# Mutating a nanobody against an LprI-like protein

The target is the lysozyme inhibitor LprI-like N-terminal domain-containing protein from Paraburkholderia.

Target sequence: MLANCDANQMSLNFCAWRDRVVAEQKLQDVVEDKSAKFPSCKARLEKKIAGWKKRRDASCKKSAEVKYGGGSILPMEIAACQTAETDHMTKVVGSIRRCD

Starting nanobody, numbered sequentially along the chain: QVQLVESGGGLVQPGGSLRLSCAASGRDASILSSYAMAWFRQAPGQGLEAVATISADGSDTYYADSVKGRFTISRDNSKNTLYLQMNSLRAEDTAVYYCAAYDEDYLYDDYWGQGTLVTVSS

Modelled complex:
């Protein structure tokens, strides 16, 4: 863990970016686990995640722009939104019991 | 387009040292001078861990507690290259090390290398 995530705006930005990267790795791990348990689902699940990721990114950018309007805080708020959406998708994928 | 390539991984004994490099290549590799850069690692069977990051101009650095005092991140923007000097290596430092670059202003616009393996073993 980094020693101080709130030392300045740059450390806040890095920690927000790091948290998104870690959340995305956790999602990828769950997707791989489901793909291993249900191999016929792999391609469809990967396409679903790819499409969802594009929608997550657009939605988080728009929501943060509406709420904050810009400036140095905006990238951190986009990353935080992406983290929350990614944690939610991890739970959704974890609950999948079949491909349909 | 920009591509990151790590090098310098290998087998080293506990207590030893190793220096990783991450070279940017491609038509516009020089744009990385405006990007912050970071090292991540992933040990077998574990999740991805942030190791260190350095600001675009090199003026600010941050380290994970597990490596602070042993590892030093640096960059040479004239060569579009990121470095990680690893000293006092321990078995728990064994991992694939990944180089990443991210835009401090737009945290979702990033580049990743393919990784280089570091094995610390007697």
């Amino acid at each position: 863990m980094l020693a101080n995530c709130d030392a300045n705006q740059m450390s806040l930005n890095f920690c927000a970016w790091r948290d998104r990267v870690v959340a995305e790795q956790k999602l990828q791990d769950v997707v791989e686990d489901k793909s291993a348990k249900f191999p016929s689902c792999k391609a469809r699940l990967e396409k679903k995640i790819a499409g969802w990721k594009k929608r997550r990114d657009a939605s988080c950018k728009k929501s943060a722009e509406v709420k904050y309007g810009g400036g140095s805080i905006l990238p951190m708020e986009i990353a935080a939104c992406q983290t929350a959406e990614t944690d939610h998708m991890t739970k959704v994928v974890g609950s999948i019991r079949r491909c349909d | 387009q920009v591509q990151l390539v790590e090098s310098g991984g290998g087998l080293v004994q506990p207590g030893g040292s190793l220096r990783l490099s991450c070279a940017a290549s491609g038509r516009d590799a020089s744009i990385l001078s405006s990007y912050a850069m970071a090292w991540f690692r992933q040990a077998p069977g574990q999740g991805l861990e942030a190791v260190a990051t350095i600001s675009a101009d090199g003026s600010d650095t941050y380290y994970a507690d597990s490596v602070k005092g042993r590892f030093t991140i640096s960059r040479d923007n004239s060569k579009n290259t990121l470095y990680l000097q690893m000293n006092s290596l321990r078995a728990e430092d064994t991992a694939v090390y990944y180089c990443a670059a991210y835009d401090e202003d737009y945290l979702y616009d990033d580049y990743w290398g393919q990784g280089t393996l570091v094995t610390v073993s007697s």

All structures and effects here come from computational prediction, and none has been confirmed by experiment.

## D60H+Y62F+Y102D

The starting nanobody is our first template. In its CDR2, D60 rests on target M10, while Y62 contacts target L2 and S11 and hydrogen-bonds to N8. In CDR3, Y102 lies against target F14 and W17.

This mutant shows a loss of predicted affinity and is set aside. It cannot be placed reliably on the target, so its contacts are unknown. A charge beside two aromatic rings makes Y102D a plausible cause, but its effect is not isolated.

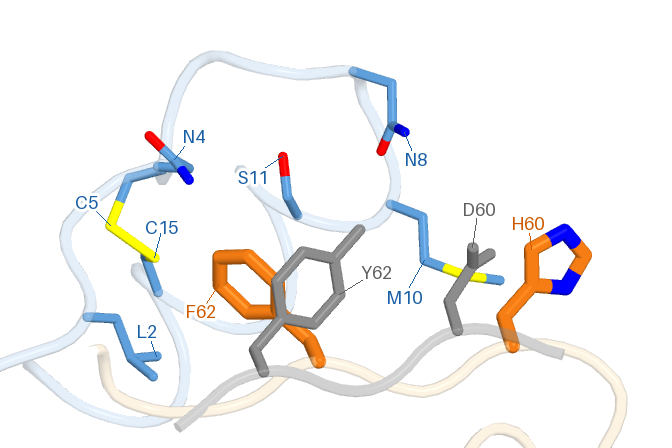
Y62F and D60H near target L2, N8, M10 and S11, with old side chains gray, new ones orange and target residues blue. Only one of the repeated predictions is pictured each time, with dashes for its possible hydrogen bonds; the text follows the consensus of the predictions, so the two can differ.

## S55A+Y62V+Y108L

Binder S55 touches target M10, Y62 meets target L2, N8 and S11, and Y108 in CDR3 leans on target I78.

As a result of these mutations, predicted affinity decreases, and the template stays. A55 and V62 keep their packing partners, but valine cannot form the hydrogen bond to target N8, which binder D60 takes up. L108 finds no lasting partner, and binder L48 and L107 lose target Q25 and N13, respectively. The loss may reflect this thinner packing.

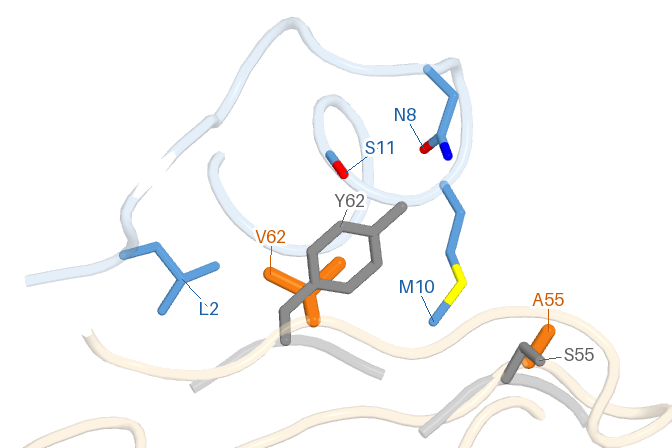
Y62V and S55A beside target L2, N8, M10 and S11.

## A56G+D60N+Y102F

In CDR2, A56 has no stable target contact and D60 touches target M10. Binder Y102 sits against target F14 and W17.

These mutations severely compromise predicted affinity and are dropped. No dependable binding arrangement emerges, so contacts cannot explain the result. Glycine may loosen CDR2, or the tyrosine hydroxyl may matter.

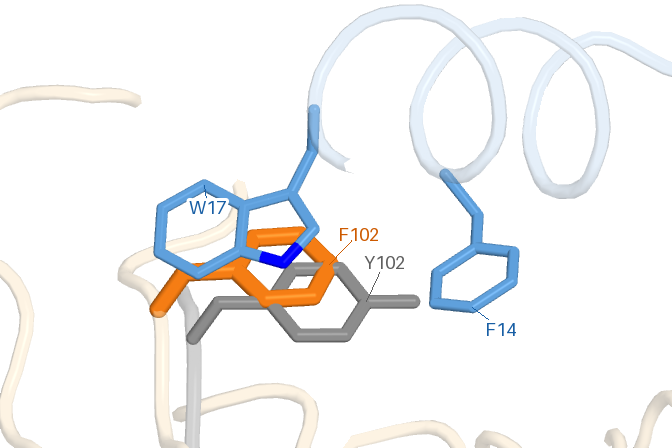
Y102F with target F14 and W17.

## T53W+D60N+Y62N

All three positions lie in CDR2. T53 touches target F14, D60 touches target M10, and Y62 contacts target L2, N8 and S11.

Introducing these mutations increases predicted affinity, and the mutant becomes the template. W53 spans target M10 and F14, N60 hydrogen-bonds to target N8, and N62 bonds to the backbone of target A3 and N4. Binder Y63 adds a backbone-to-backbone bond with A3. The indole probably covers more of the hydrophobic helix surface, while the amides suit the polar groups of the neighboring loop. The credit belongs to the set as a whole.

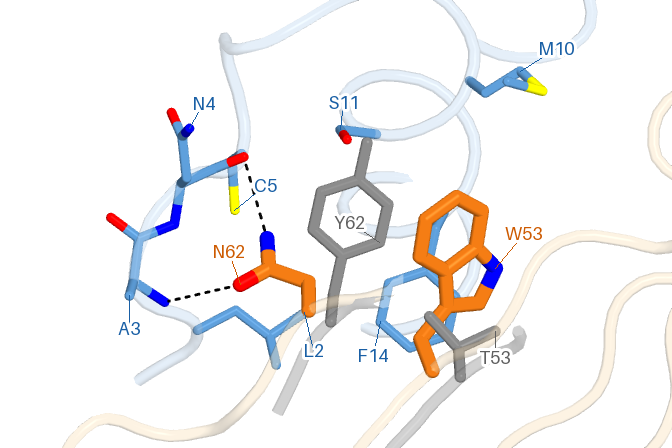
Y62N and T53W among target L2, A3, N4, M10 and F14.

## W53M

The template's W53 covers target M10 and F14.

Mutant W53M comes out about level in predicted affinity, so tryptophan stays. M53 contacts target L2 and F14, while binder S55 picks up M10. A long, flexible hydrophobic side chain can apparently stand in for the aromatic ring.

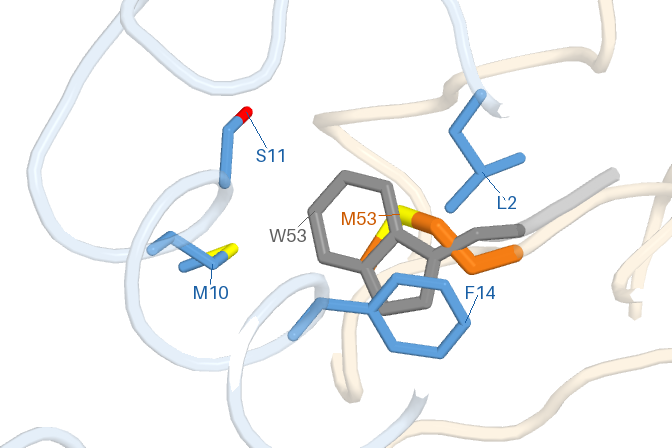
W53M near target L2, M10, S11 and F14.

## Y106S

In CDR3, Y106 lies against target W17, P75, I78 and A79.

As a result of Y106S, predicted affinity increases, and serine joins the template. S106 only grazes target P75, but neighboring L107 gains contacts with target N13 and P75, and its backbone bonds to target R20. The bond from binder N60 to target N8 is lost. The tyrosine may have kept L107 from settling: a side chain with many contacts can still hinder its neighbor.

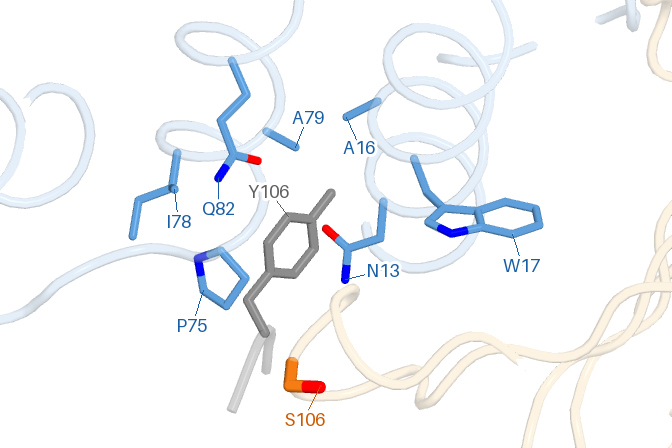
Y106S with target N13, W17, P75, I78 and A79.

## W53T+Y102F+Y108F

Binder W53 contacts target M10 and F14, Y102 contacts target F14 and W17, and Y108 now just brushes target R20.

These mutations sharply compromise predicted affinity and are not kept. T53 touches target L2 and F14 but misses M10. F102 retains both aromatic partners, F108 reaches target K61 and I78, and binder L107 loses target N13. Both mutants containing Y102F so far fare very poorly, which suggests a role for the hydroxyl, although the contacts reveal none and other mutations accompany it.

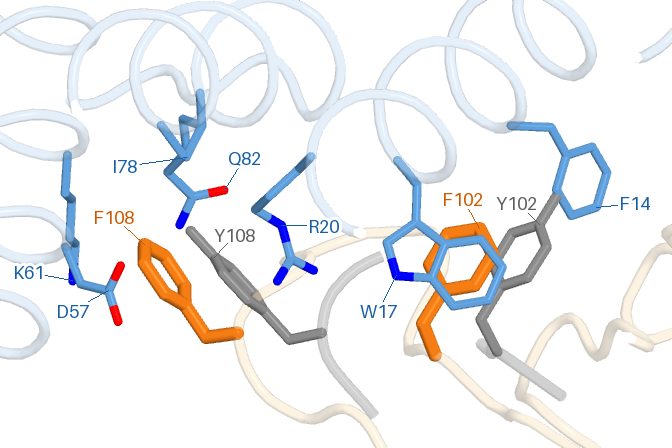
Y102F and Y108F with target F14, W17, R20, K61 and I78.

## L32I

L32 lies in CDR1 and has no persistent contact with the target.

Introducing L32I leaves predicted affinity essentially unchanged, and the template keeps leucine. Isoleucine makes no regular contact either, as fits a conservative exchange outside the interface.

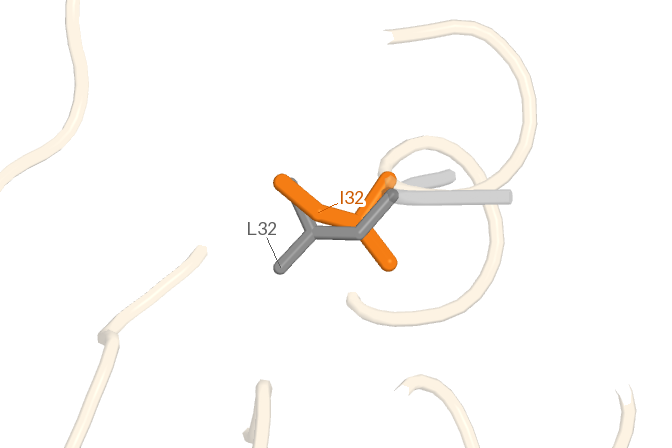
L32I, with no target residue close enough to draw.

## A38R+E104Y+S106T

All three binder residues make only glancing contacts: A38 with target F14 and W17, E104 with target M10 and N13, and S106 with target P75.

This mutant shows a large loss of predicted affinity and is discarded. Its position on the target is uncertain, so contacts offer no explanation. One possibility is that a long, charged arginine cannot fit where alanine sits beside the target's rings.

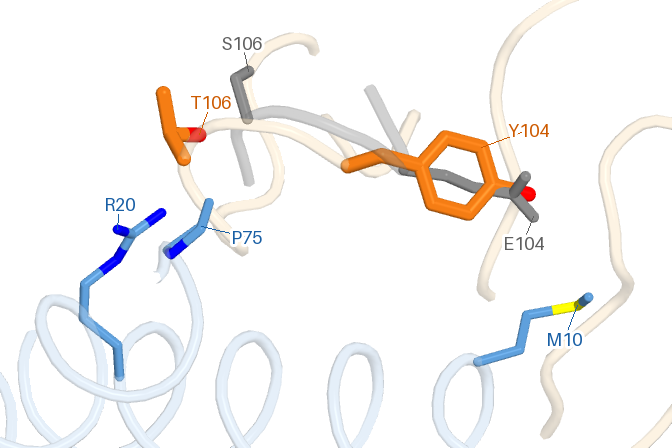
E104Y and S106T near target M10, R20 and P75, with the mutant laid onto the template's pose.

## N62Q+L107G+Y108W

Binder N62 touches target L2 and bonds to the backbone of A3. L107 nestles against target N13, P75 and M76, with a backbone hydrogen bond to target R20, which binder Y108 skims.

As a result of these mutations, predicted affinity decreases, and the template stands. Q62 keeps target L2 and bonds to S11 and the N4 backbone, while W108 meets target K61 and I78. G107 retains only a faint contact with target R20. Losing the leucine's packing probably outweighs these additions.

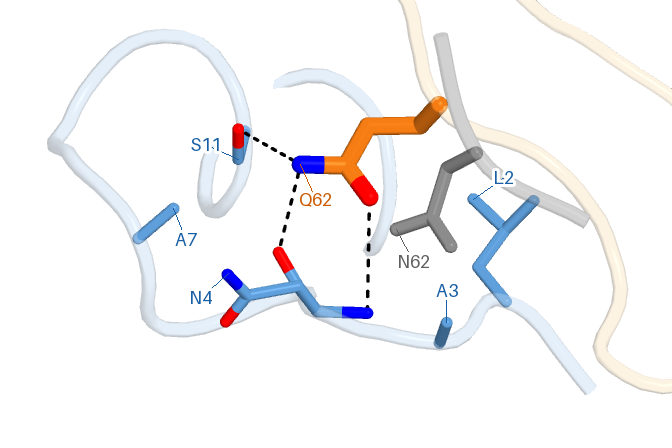
N62Q beside target L2, A3, N4 and S11.

## S30G+A36G

S30 and A36 both belong to CDR1, and neither consistently touches the target.

The two mutations boost predicted affinity and enter the template. The glycines make no regular contacts themselves. Elsewhere, binder A38 gains target F14, W53 gains target S11, and N60 recovers its hydrogen bond to target N8. Extra backbone freedom may let the binding surface settle, but this indirect explanation is tentative, and neither glycine is tested alone.

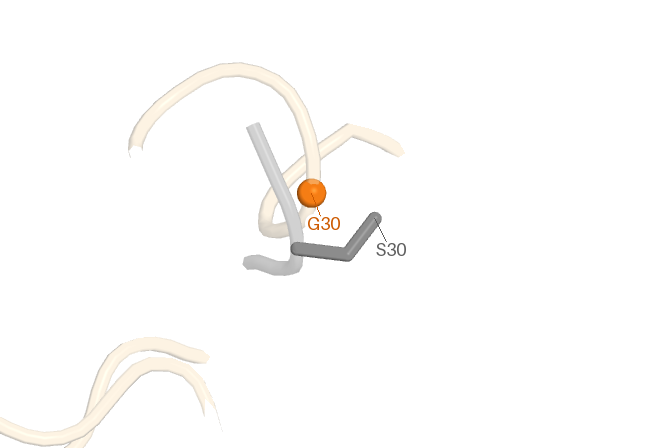
S30G, with no target residue within drawing range.

## S106K

Binder S106 sits at the edge of the interface, lightly touching target P75.

Introducing S106K leaves predicted affinity about the same, so serine remains. Lysine likewise only grazes P75. The backbone of binder E104 gains a bond to target N13, while Y108 gives up the packing and hydrogen bond it makes with target D57 in this template. Position 106 seems to accept a long polar side chain that stays out of the way.

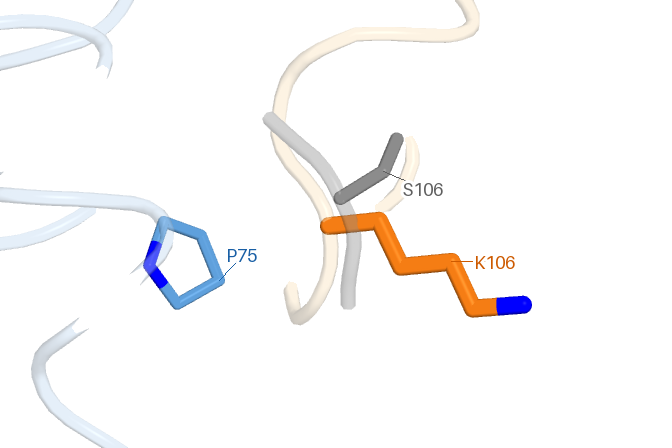
S106K next to target P75.

## L107F

In CDR3, L107 fits among target N13, P75 and M76, and its backbone bonds to target R20.

The L107F mutation greatly compromises predicted affinity, and leucine stays. F107 keeps target N13, P75 and the R20 bond but trades M76 for W17 and A79. Binder Y108 loses target D57, although S106K shows that this can happen at little cost. The likelier problem is shape: a broad, rigid ring may fit poorly where branched leucine sits comfortably.

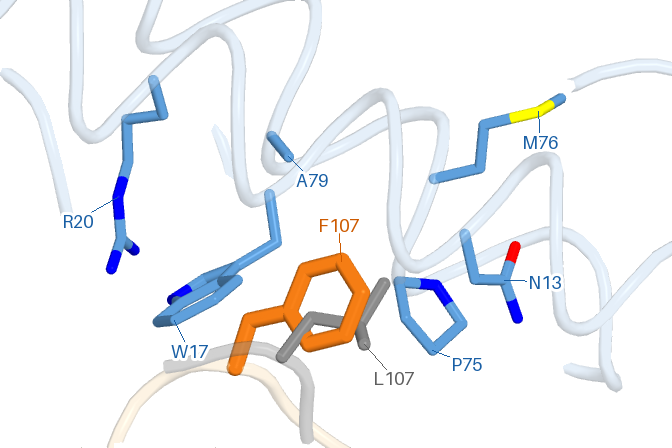
L107F among target N13, W17, R20, P75, M76 and A79.

## W53T+D110E

Binder W53 covers target M10, S11 and F14. D110 in CDR3 both touches and hydrogen-bonds to target W17.

This mutant gives a loss of predicted affinity and is not carried forward. T53 reaches only F14. E110 keeps the W17 contacts and adds a salt bridge to target R20, but binder L107 loses its R20 bond and its contact with target M76, and N60 loses its bond to target N8. The salt bridge apparently cannot make up for these losses, and either mutation could be responsible.

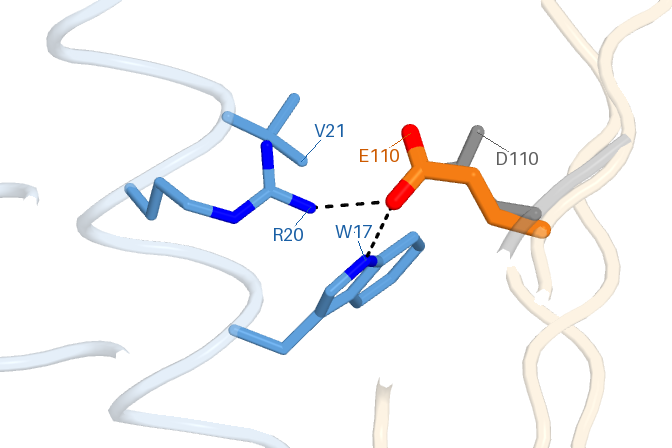
D110E with target W17, R20 and V21.

## Y102I+S106Y

Within CDR3, Y102 spans target F14 and W17, while S106 just reaches target P75.

As a result of this pair, predicted affinity decreases steeply, and the template is retained. I102 keeps only W17. The restored Y106 again covers target W17, P75, I78 and A79, and binder L107 loses the very contacts it gained with Y106S. This supports the idea that tyrosine at 106 competes with L107, though the lost F14 contact may also contribute.

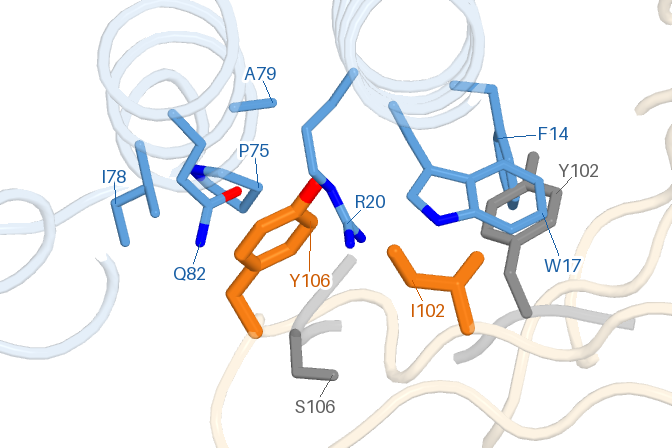
S106Y and Y102I with target F14, W17, P75, I78 and A79.

## L107E

Binder L107 supplies a nonpolar side chain to target N13, P75 and M76, along with its backbone bond to target R20.

The L107E mutation heavily compromises predicted affinity and is rejected. Glutamate loses all these contacts and merely brushes target K61, forming no salt bridge with R20. A carboxylate is costly to remove from water, which probably keeps it out of the largely nonpolar site that leucine fills.

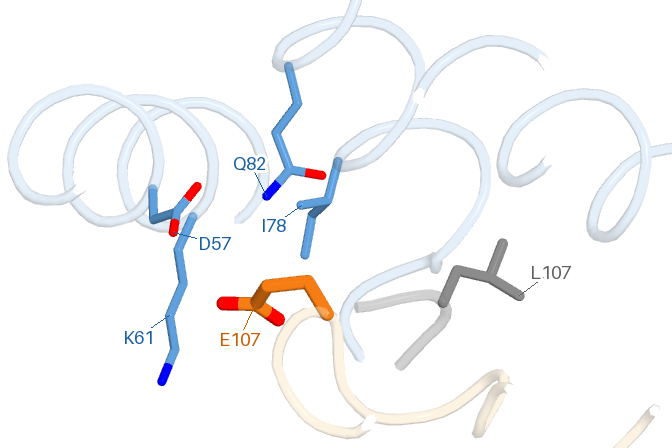
L107E near target D57, K61, I78 and Q82, with the old binder laid onto the new pose.

## W53V+Y102T+D105Y

Binder W53 lies across target M10, S11 and F14, and Y102 across target F14 and W17. D105 in CDR3 has only marginal contact with target P75.

Introducing these mutations decreases predicted affinity, so the template is unchanged. V53 touches target L2 and F14, T102 keeps only W17, and Y105 still hardly meets P75. Binder L107 also loses target M76. The two short, β-branched replacements probably cover the target helix less well than the rings do.

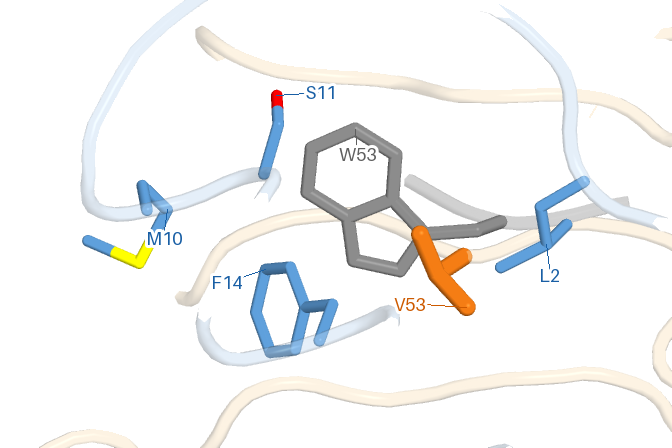
W53V beside target L2, M10, S11 and F14.

## W53T+N60L

In CDR2, W53 contacts target M10, S11 and F14, while N60 touches M10 and hydrogen-bonds to target N8.

This mutant shows a loss of predicted affinity and is set aside. T53 holds only F14, and L60 keeps M10 but has no side-chain group to bond with N8. Reduced coverage and the missing hydrogen bond are both plausible causes.

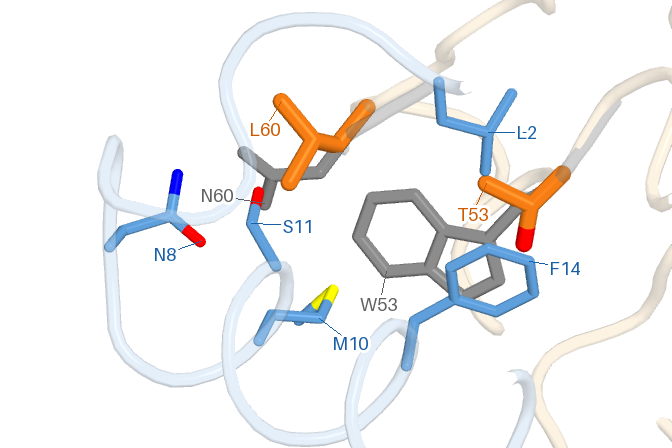
W53T and N60L with target L2, N8, M10, S11 and F14.

## The resulting design

The best design is S30G+A36G+T53W+D60N+Y62N+Y106S. It is predicted to bind far better than the starting nanobody, and its interface is modelled with confidence.

Final sequence: QVQLVESGGGLVQPGGSLRLSCAASGRDAGILSSYGMAWFRQAPGQGLEAVAWISADGSNTNYADSVKGRFTISRDNSKNTLYLQMNSLRAEDTAVYYCAAYDEDSLYDDYWGQGTLVTVSS

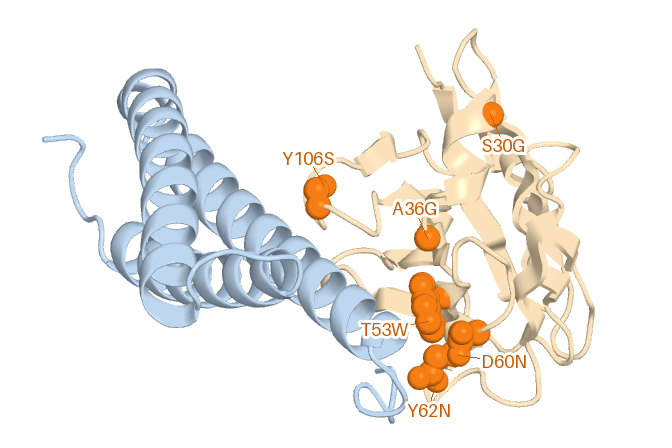
The final complex, with the target pale blue, the binder pale orange and side chains that differ from the start as orange spheres.

## What this target wants from a binder

The predictions favor covering the target helix that carries M10, F14 and W17. Binder F40, A100, Y102, D110 and W112 surround W17, while A38, W53 and Y102 meet F14. Tyrosine is the safest choice at 102, since every replacement fares worse, though always alongside other mutations. Position 53 suits a large hydrophobic side chain, with tryptophan and methionine about equal. Mutants that shorten it to threonine or valine all lose ground, again in combination.

The clearest predicted preference is for leucine at binder position 107, against target N13, P75 and M76, with its backbone bonded to R20. Phenylalanine or glutamate alone is very costly there. Position 106 does better as an unobtrusive serine or lysine than as a tyrosine that appears to crowd the leucine.

With less certainty, the predictions favor asparagines at binder positions 60 and 62, facing the target's N-terminal loop, and glycines at 30 and 36. They argue against putting charge beside the target's aromatic rings, and against gaining new contacts at the expense of L107.